User: The target is a TerB family tellurite resistance protein from Flavobacteriaceae.

Target sequence: MEYNLTEKLAIIKAMEEVILADGQIENSELDIMSELMRILRFDNSLIKESRDITEKEYKTILKEMPKNKKHALTVLLNEIGGADGKLNKKERKLIDKILKKARAK

Starting nanobody, numbered sequentially like the target: QVQLVESGGGLVQAGGSLRLSCTASGRISSNDQMAWFRQAPGKERDRVSAILSNGIYAWYHDSVKGRFTISRDNAKNTVYLQMNSLKPEDTAVYYCAARRLSPGTPGTKYDYWGQGTQVTVSS

Co-folded model of the target and the binder:
């Protein structure tokens, strides 16, 4: 399943809003962002570009995303850490917040 | 291959400062995660600070927040740890580590490690 550029930017925007909600990045949030960059194949230039997207814009893009792409995002995010076998409670809560923001739930 | 070489360790009195450097002998992408770890005798190696996406995100362990600053100089292929207000409990061997963000690579493990530099803080 591949996401187009607009979909990637909306996903990145939603994730960053969750990660930066409290103003400081936490240990688990840094590691989750690293995994997302690896799995979704984005870099710092896309992170910067996502900051130009408004909240209304990214929510609209995610709402209009096809159901199969929303399901695929849920599978991808739930499998973060699966290769190493472990997510702690903080990491699980973070992923659940991202999925809620991405309208994948 | 990437080799990481730390420098800047030494003996310092409590309250003093040191700046650690970690120079890579190959290209590390600005997207790759870089980190500093430390290990005191008889203890596990713990992550002290990390930098991601060329400084877009930086993390600090609670025990060093407000005292340590991680930064990166891409032109010198070097990562720094500025350590201020040093305490005896900061005494440890400090290691630089790098994690590639290559697609298809499982896990969050660091791929490259330096040999370490000793930091000793006397009371």
């Amino acid at each position: 399943m591949e996401y187009n550029l607009t979909e990637k930017l909306a996903i990145i925007k939603a994730m960053e809003e969750v990660i930066l909600a409290d103003g400081q990045i936490e240990n688990s949030e840094l590691d989750i962002m690293s995994e997302l960059m690896r799995i979704l194949r984005f870099d710092n230039s896309l992170i910067k570009e996502s900051r130009d997207i408004t909240e209304k814009e990214y929510k609209t893009i995610l709402k209009e995303m096809p159901k199969n792409k929303k399901h695929a995002l849920t599978v991808l995010l739930n499998e973060i850490g699966g290769a190493d076998g472990k997510l702690n409670k903080k990491e699980r809560k973070l992923i659940d917040k991202i999925l809620k923001k991405a309208r994948a739930k | 291959q990437v080799q990481l070489v730390e420098s800047g360790g030494g003996l310092v009195q409590a309250g003093g400062s040191l700046r650690l450097s970690c120079t890579a002998s190959g290209r590390i992408s600005s997207n790759d995660q870089m980190a500093w770890f430390r290990q005191a005798p008889g203890k596990e190696r713990d992550r002290v600070s990390a930098i991601l996406s060329n400084g877009i995100y930086a993390w600090y362990h609670d025990s060093v927040k407000g005292r340590f600053t991680i930064s990166r100089d891409n032109a010198k292929n070097t990562v720094y740890l500025q350590m201020n207000s040093l305490k005896p409990e900061d005494t440890a061997v400090y290691y630089c580590a790098a994690r590639r963000l290559s697609p298809g690579t499982p896990g969050t493990k660091y791929d490259y490690w330096g040999q370490g530099t000793q930091v000793t803080v006397s009371s």

Reply: All structures and binding effects here are computed predictions, not experimental findings.

User: What do the binder mutations Leu101→Val and Ser102→Pro do in the first round?

Reply: The pair ranks lower, so the starting design remains the parent. In CDR3, Leu101 rests against target Ser34 and Met37, whereas valine meets Arg38 instead. Position 102 only grazes the target either way, so leucine's lost reach is a plausible cause.

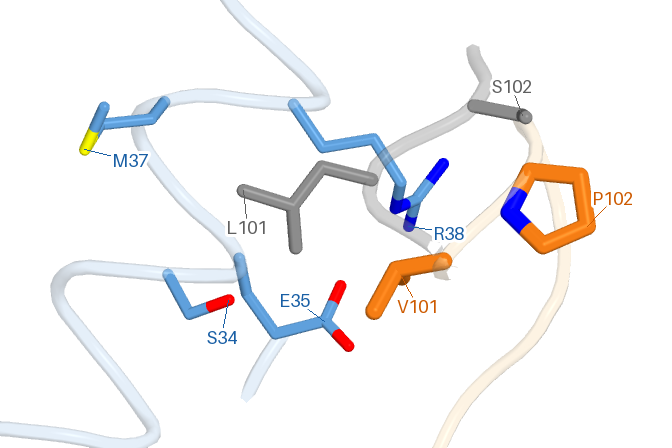
Leu101→Val and Ser102→Pro, with old side chains gray, new ones orange, and target Ser34, Glu35, Met37 and Arg38 blue. The close-ups each come from a single predicted structure, whose polar contacts are dashed; some don't hold up in repeat predictions, and the text doesn't count them.

User: What about Gln33→Val, Tyr57→Trp, Ser102→Gly and Gly107→Gln?

Reply: They are predicted to be very damaging, leaving no reliable pose. In the parent, CDR2's Tyr57 hydrogen-bonds to target Glu16 amid Leu20, Ile25, Met33 and Ile47. Tryptophan is bulkier and lacks the hydroxyl, though any of the four mutations could contribute.

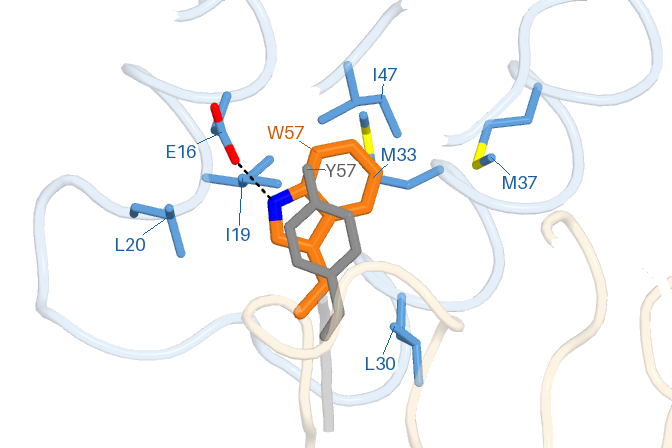
Tyr57→Trp near target Glu16, Leu20, Met33 and Ile47.

User: And Leu52→Ile alone?

Reply: It ranks lower. Leu52 in CDR2 lies against target Leu30, Met33, Ser34 and Met37, a largely hydrophobic helix face. The variant cannot be placed confidently, which suggests that branching nearer the backbone fits this surface poorly.

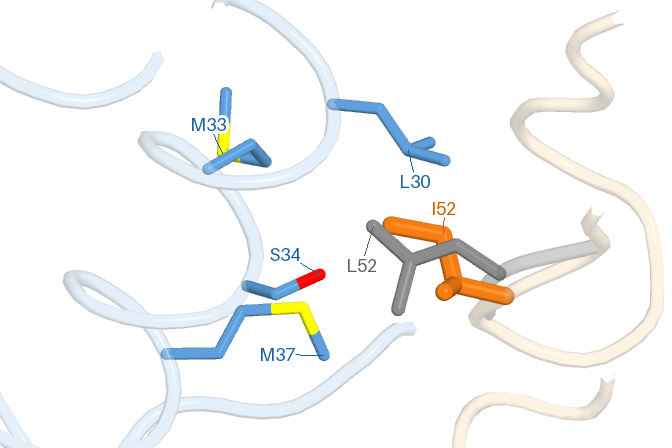
Leu52→Ile beside target Leu30, Met33, Ser34 and Met37.

User: How do Ala50→Pro, Gly104→Arg, Gly107→Ser and Thr108→Met fare?

Reply: This round ranks far lower and yields no dependable pose. All four original residues only brush the target, so lost contacts explain little. Proline may distort the start of CDR2, or replacing glycines may restrict CDR3.

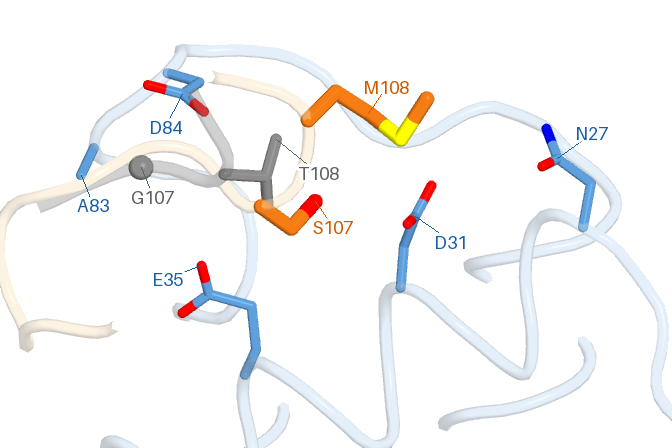
Thr108→Met and Gly107→Ser, laid onto the parent's pose, near target Asp31, Glu35 and Asp84.

User: What happens with Ala58→Ile and Pro103→Arg?

Reply: The pair is predicted to be advantageous and becomes the parent. Binder Ile58 only skims target Ile25 and Leu30, while Arg103 loses proline's contact with target Arg41. Elsewhere, binder Ala50 gains packing on target Leu30, and binder Pro106 on target Arg38, but binder Leu101 leaves target Ser34 and binder Thr105 loses its backbone hydrogen bond. The benefit may be indirect, and neither mutation can be credited alone.

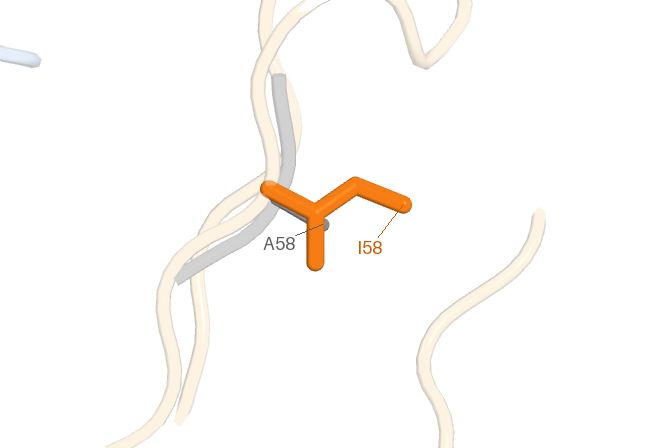
Ala58→Ile, with no target residue close enough to draw.

User: What about Ser53→Thr, Arg99→Asn, Gly104→Ser and Pro106→Ile?

Reply: They rank lower, and the parent stays. In CDR3, Ser104 gains a hydrogen bond to target Glu35, and Ile106 trades target Arg38 for Asp31, Glu35, Lys86 and Leu87. However, replacing binder Arg99 removes a salt bridge to target Glu35 and a hydrogen bond to Ser34. Binder Asn31 and Gln33 also lose hydrogen bonds, so polar losses may outweigh the gains.

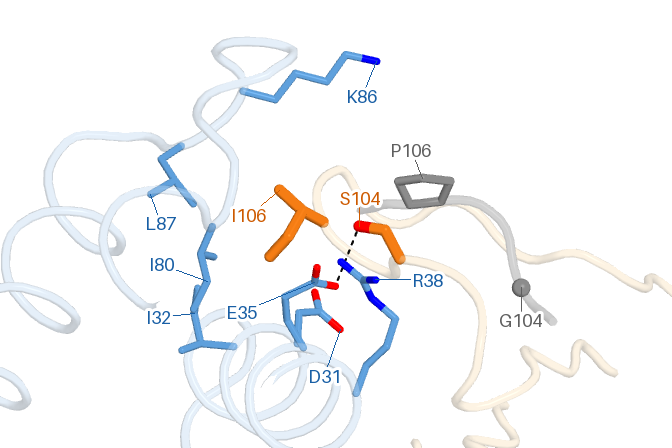
Pro106→Ile and Gly104→Ser near target Asp31, Glu35, Lys86 and Leu87, with the parent laid onto the new pose.

User: And Ser53→Ala by itself?

Reply: It ranks higher and is carried forward. This CDR2 residue still touches target Asn44 and now also Met37, although binder Asn31 loses a hydrogen bond to Asn44. A small nonpolar side chain probably suits the neighboring methionine better than a hydroxyl does.

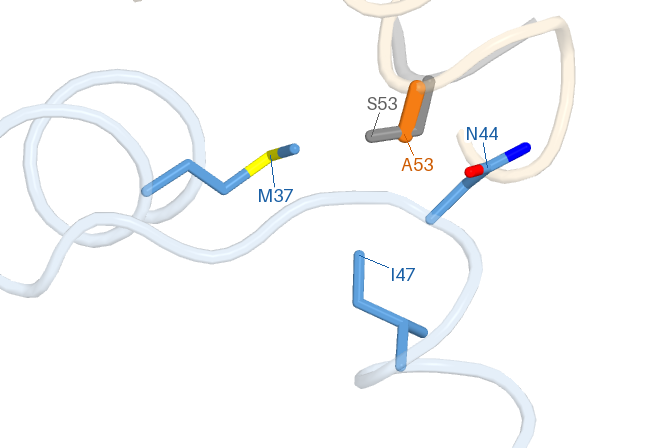
Ser53→Ala beside target Met37, Asn44 and Ile47.

User: What comes of Ala50→Phe, Ala53→Leu, Ile56→Thr and Gly104→Gln?

Reply: The set ranks far lower, and the binder sits differently. Its Phe50 reaches target Ile25 as well as Leu30, but Leu53 finds no steady partner, and Thr56 gives up isoleucine's packing on target Asn44, Ile47 and Lys48. Enlarging both alanines may push CDR2 out of place.

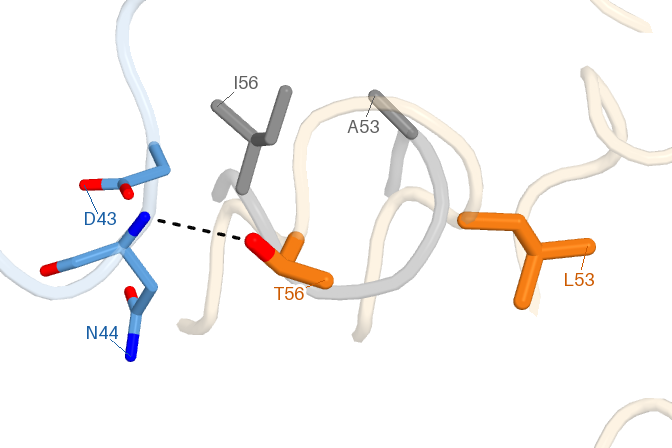
Ile56→Thr and Ala53→Leu near target Asp43 and Asn44, with the parent laid onto the new pose.

User: How about Ile56→Arg, Tyr57→Asn, Trp59→Asp and Gly104→Tyr?

Reply: These are predicted to be severely damaging, with no trustworthy pose. The parent's Ile56, Tyr57 and Trp59 together cover a patch including target Ile25, Met33 and Ile47. Charged or small polar replacements probably cannot bury that hydrophobic surface.

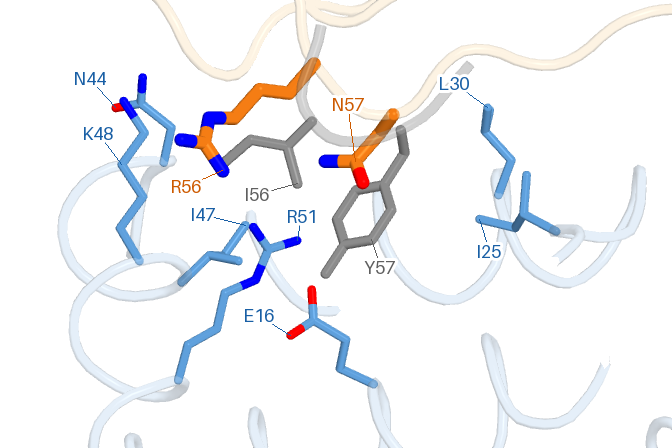
Tyr57→Asn and Ile56→Arg, laid onto the parent's pose, near target Glu16, Ile25, Ile47 and Lys48.

User: And Gln33→Tyr, Ala53→Met, Pro106→Phe and Gly107→Arg?

Reply: The variant ranks far lower and has no convincing placement. In the parent, CDR1's Gln33 hydrogen-bonds to target Asp31 and Ser34, and the Gly107 backbone to target Glu35. Every mutation adds bulk at a contact, so crowding is plausible.

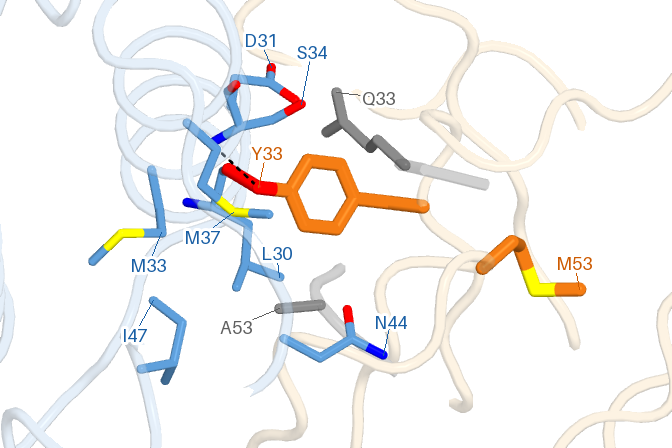
Gln33→Tyr and Ala53→Met near target Asp31, Ser34, Met37 and Asn44.

User: What does Thr108→Tyr do?

Reply: It is predicted to be tolerated, ranking about level, and is not adopted. In CDR3, threonine packs against target Asp31. Tyrosine adds target Ala83 and Asp84 and a hydrogen bond to the Ile80 backbone, yet the wider footprint brings no clear gain.

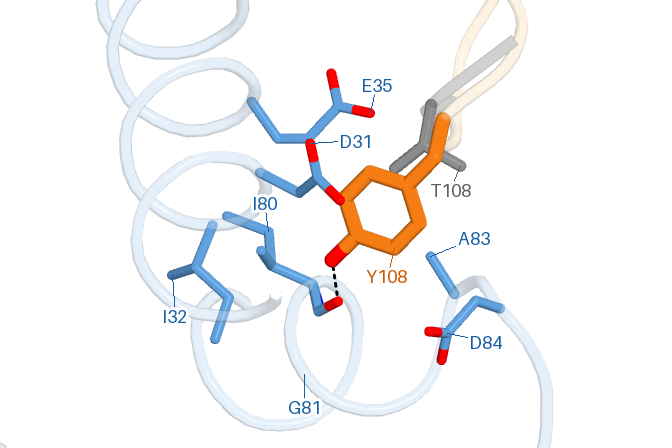
Thr108→Tyr near target Asp31, Ile80, Ala83 and Asp84.

User: What about Leu52→Phe, Ile56→Leu, Ile58→Thr and Gly107→Asp?

Reply: Together they rank far lower. Binder Leu56 keeps isoleucine's partners, but Phe52 loses target Ser34, and binder Gln33 loses its packing and hydrogen bonds. Asp107 forfeits the backbone bond to target Glu35, and that acidic neighborhood may repel it.

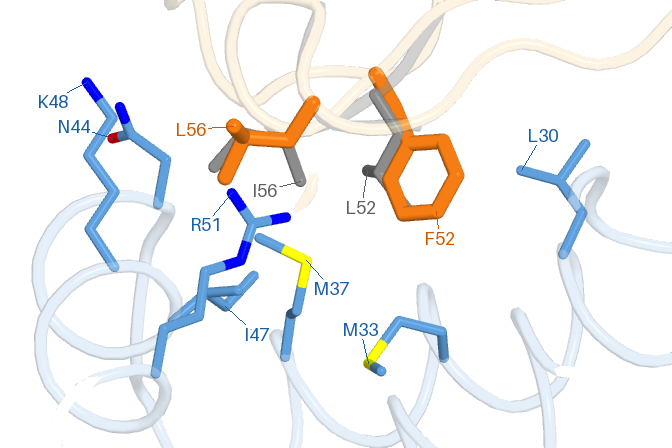
Leu52→Phe and Ile56→Leu near target Leu30, Met33, Met37, Ile47 and Lys48.

User: And Thr105→Ser?

Reply: The ranking is essentially unchanged, so the parent stays. Either CDR3 residue only grazes target Arg38. Binder Pro106 stops packing on that arginine, apparently at little cost.

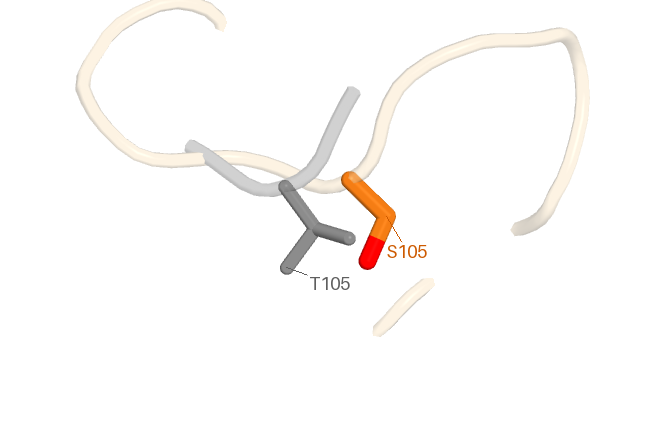
Thr105→Ser, with no target residue near enough to show.

User: How do Gln33→Phe and Gly107→Ser fare?

Reply: The pair is predicted to be very damaging, and no reliable pose emerges. Phenylalanine cannot make glutamine's hydrogen bonds to target Asp31 and Ser34, while serine may disturb the backbone bond to target Glu35. This round cannot separate those explanations.

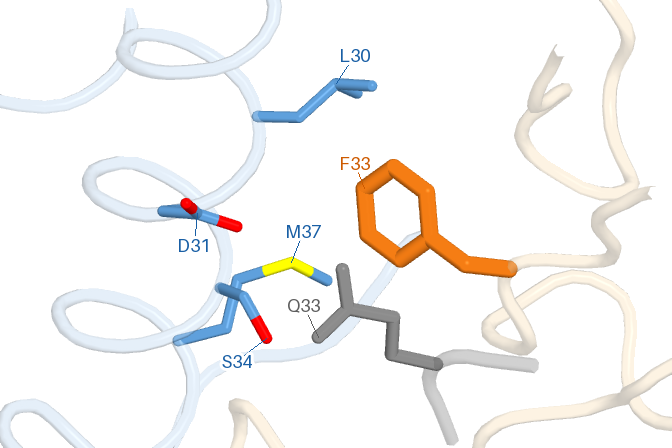
Gln33→Phe near target Leu30, Asp31, Ser34 and Met37.

User: What about Asn31→Gln and Trp59→Leu?

Reply: They are predicted to be tolerated, ranking about the same, and are not kept. In CDR1, Gln31 retains target Asp43 and Asn44 and adds a hydrogen bond to the latter. Binder Leu59 covers target Ile25, Glu26 and Asn27 as tryptophan does, plus Leu30, so an aromatic ring seems dispensable here. Losses at binder Gln33 and Ala50 may offset the gains.

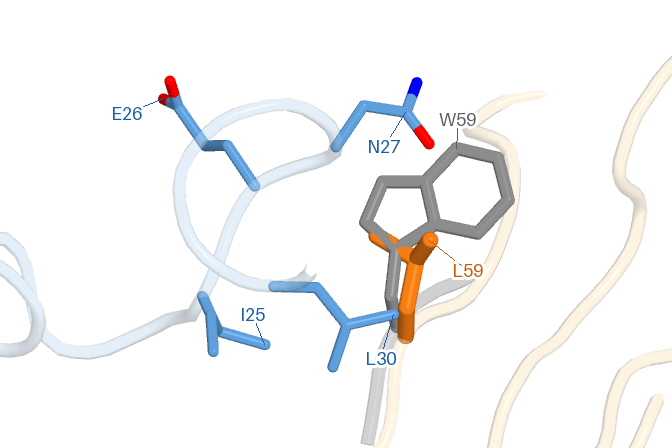
Trp59→Leu beside target Ile25, Glu26, Asn27 and Leu30.

User: And Gln33→Phe, Asn54→Asp, Gly104→Ser and Thr108→Tyr?

Reply: This combination ranks higher and becomes the parent. Binder Phe33 gives up glutamine's hydrogen bonds and lies against target Leu30 and Ser34. Binder Tyr108 extends from target Asp31 to Glu35, Ala83 and Asp84 and bonds to the Ile80 backbone. The binder's Asp54 and Ser104 hardly touch the target, and its Arg99 loses the salt bridge to Glu35.

Tyr108 alone is neutral, so the gain seems to need at least one of the other mutations. Since Phe33 is accommodated here, Gly107→Ser becomes the likelier culprit in their earlier pairing.

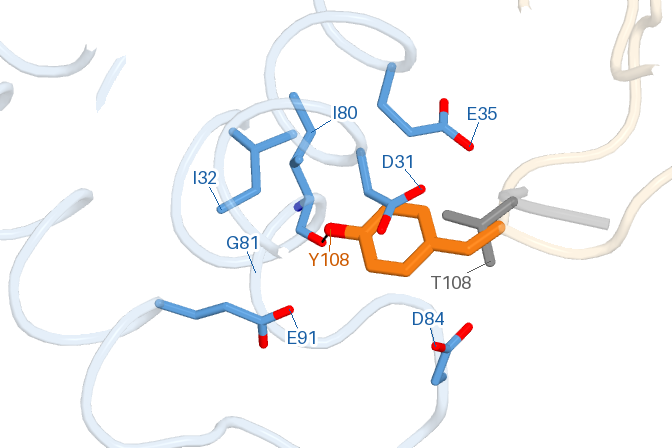
Thr108→Tyr among target Asp31, Glu35, Ile80 and Asp84.

User: What happens with Asn31→Tyr, Tyr57→Ala, Pro106→Ala and Tyr108→Lys?

Reply: They rank far lower, without a credible pose, and are dropped. Alanine cannot replace binder Tyr57's hydrophobic packing or its bond to target Glu16. The mutations at binder positions 31 and 108 also replace hydrogen-bonding residues, so the blame may be shared.

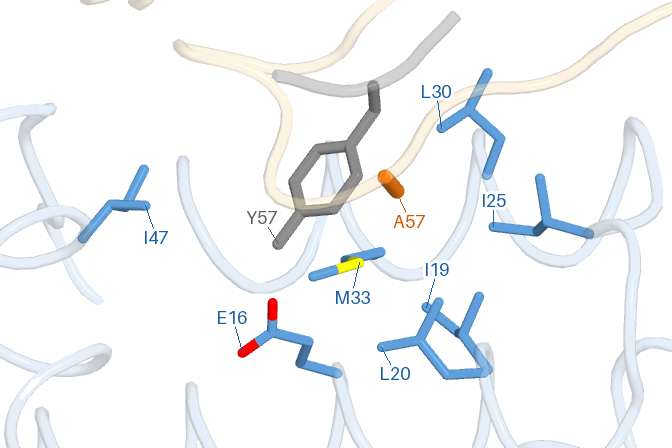
Tyr57→Ala near target Glu16, Ile19, Ile25, Met33 and Ile47.

User: Which design is best overall?

Reply: The current parent, which ranks far higher than the start and has a confidently predicted interface. It carries Gln33→Phe, Ser53→Ala, Asn54→Asp, Ala58→Ile, Pro103→Arg, Gly104→Ser and Thr108→Tyr.

Final sequence: QVQLVESGGGLVQAGGSLRLSCTASGRISSNDFMAWFRQAPGKERDRVSAILADGIYIWYHDSVKGRFTISRDNAKNTVYLQMNSLKPEDTAVYYCAARRLSRSTPGYKYDYWGQGTQVTVSS

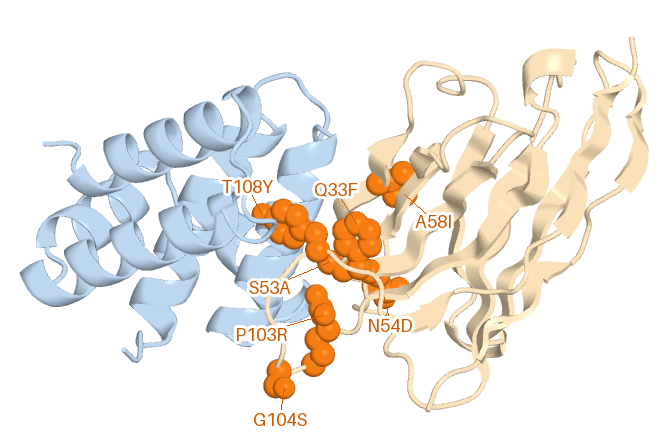
The final complex, with the target pale blue, the binder pale orange and side chains that differ from the start as orange spheres.

User: What does this target want from a binder?

Reply: The predictions favor closely fitted hydrophobic residues on the target helix bearing Leu30, Met33, Ser34 and Met37: leucine at binder positions 52 and 101 and a small alanine at 53, with room for phenylalanine at 33. Alongside, binder Ile56 and Tyr57 cover target Ile47, the tyrosine also bonding to Glu16, and position 59 accepts tryptophan or leucine over target Ile25.

Polar contacts complete the modelled interface. Binder Arg47 and Arg99 pair with target Asp31, while binder Asn31, Gly107 and Tyr108 hydrogen-bond to target Asn44, Glu35 and Ile80, respectively.

The predictions disfavor isoleucine at binder position 52. With less certainty, because these mutations come in groups, they also argue against bulk at 50 and 53, polar residues at 56, and replacing Tyr57, Arg99 or Gly107. Every variant lacking that glycine ranks far lower.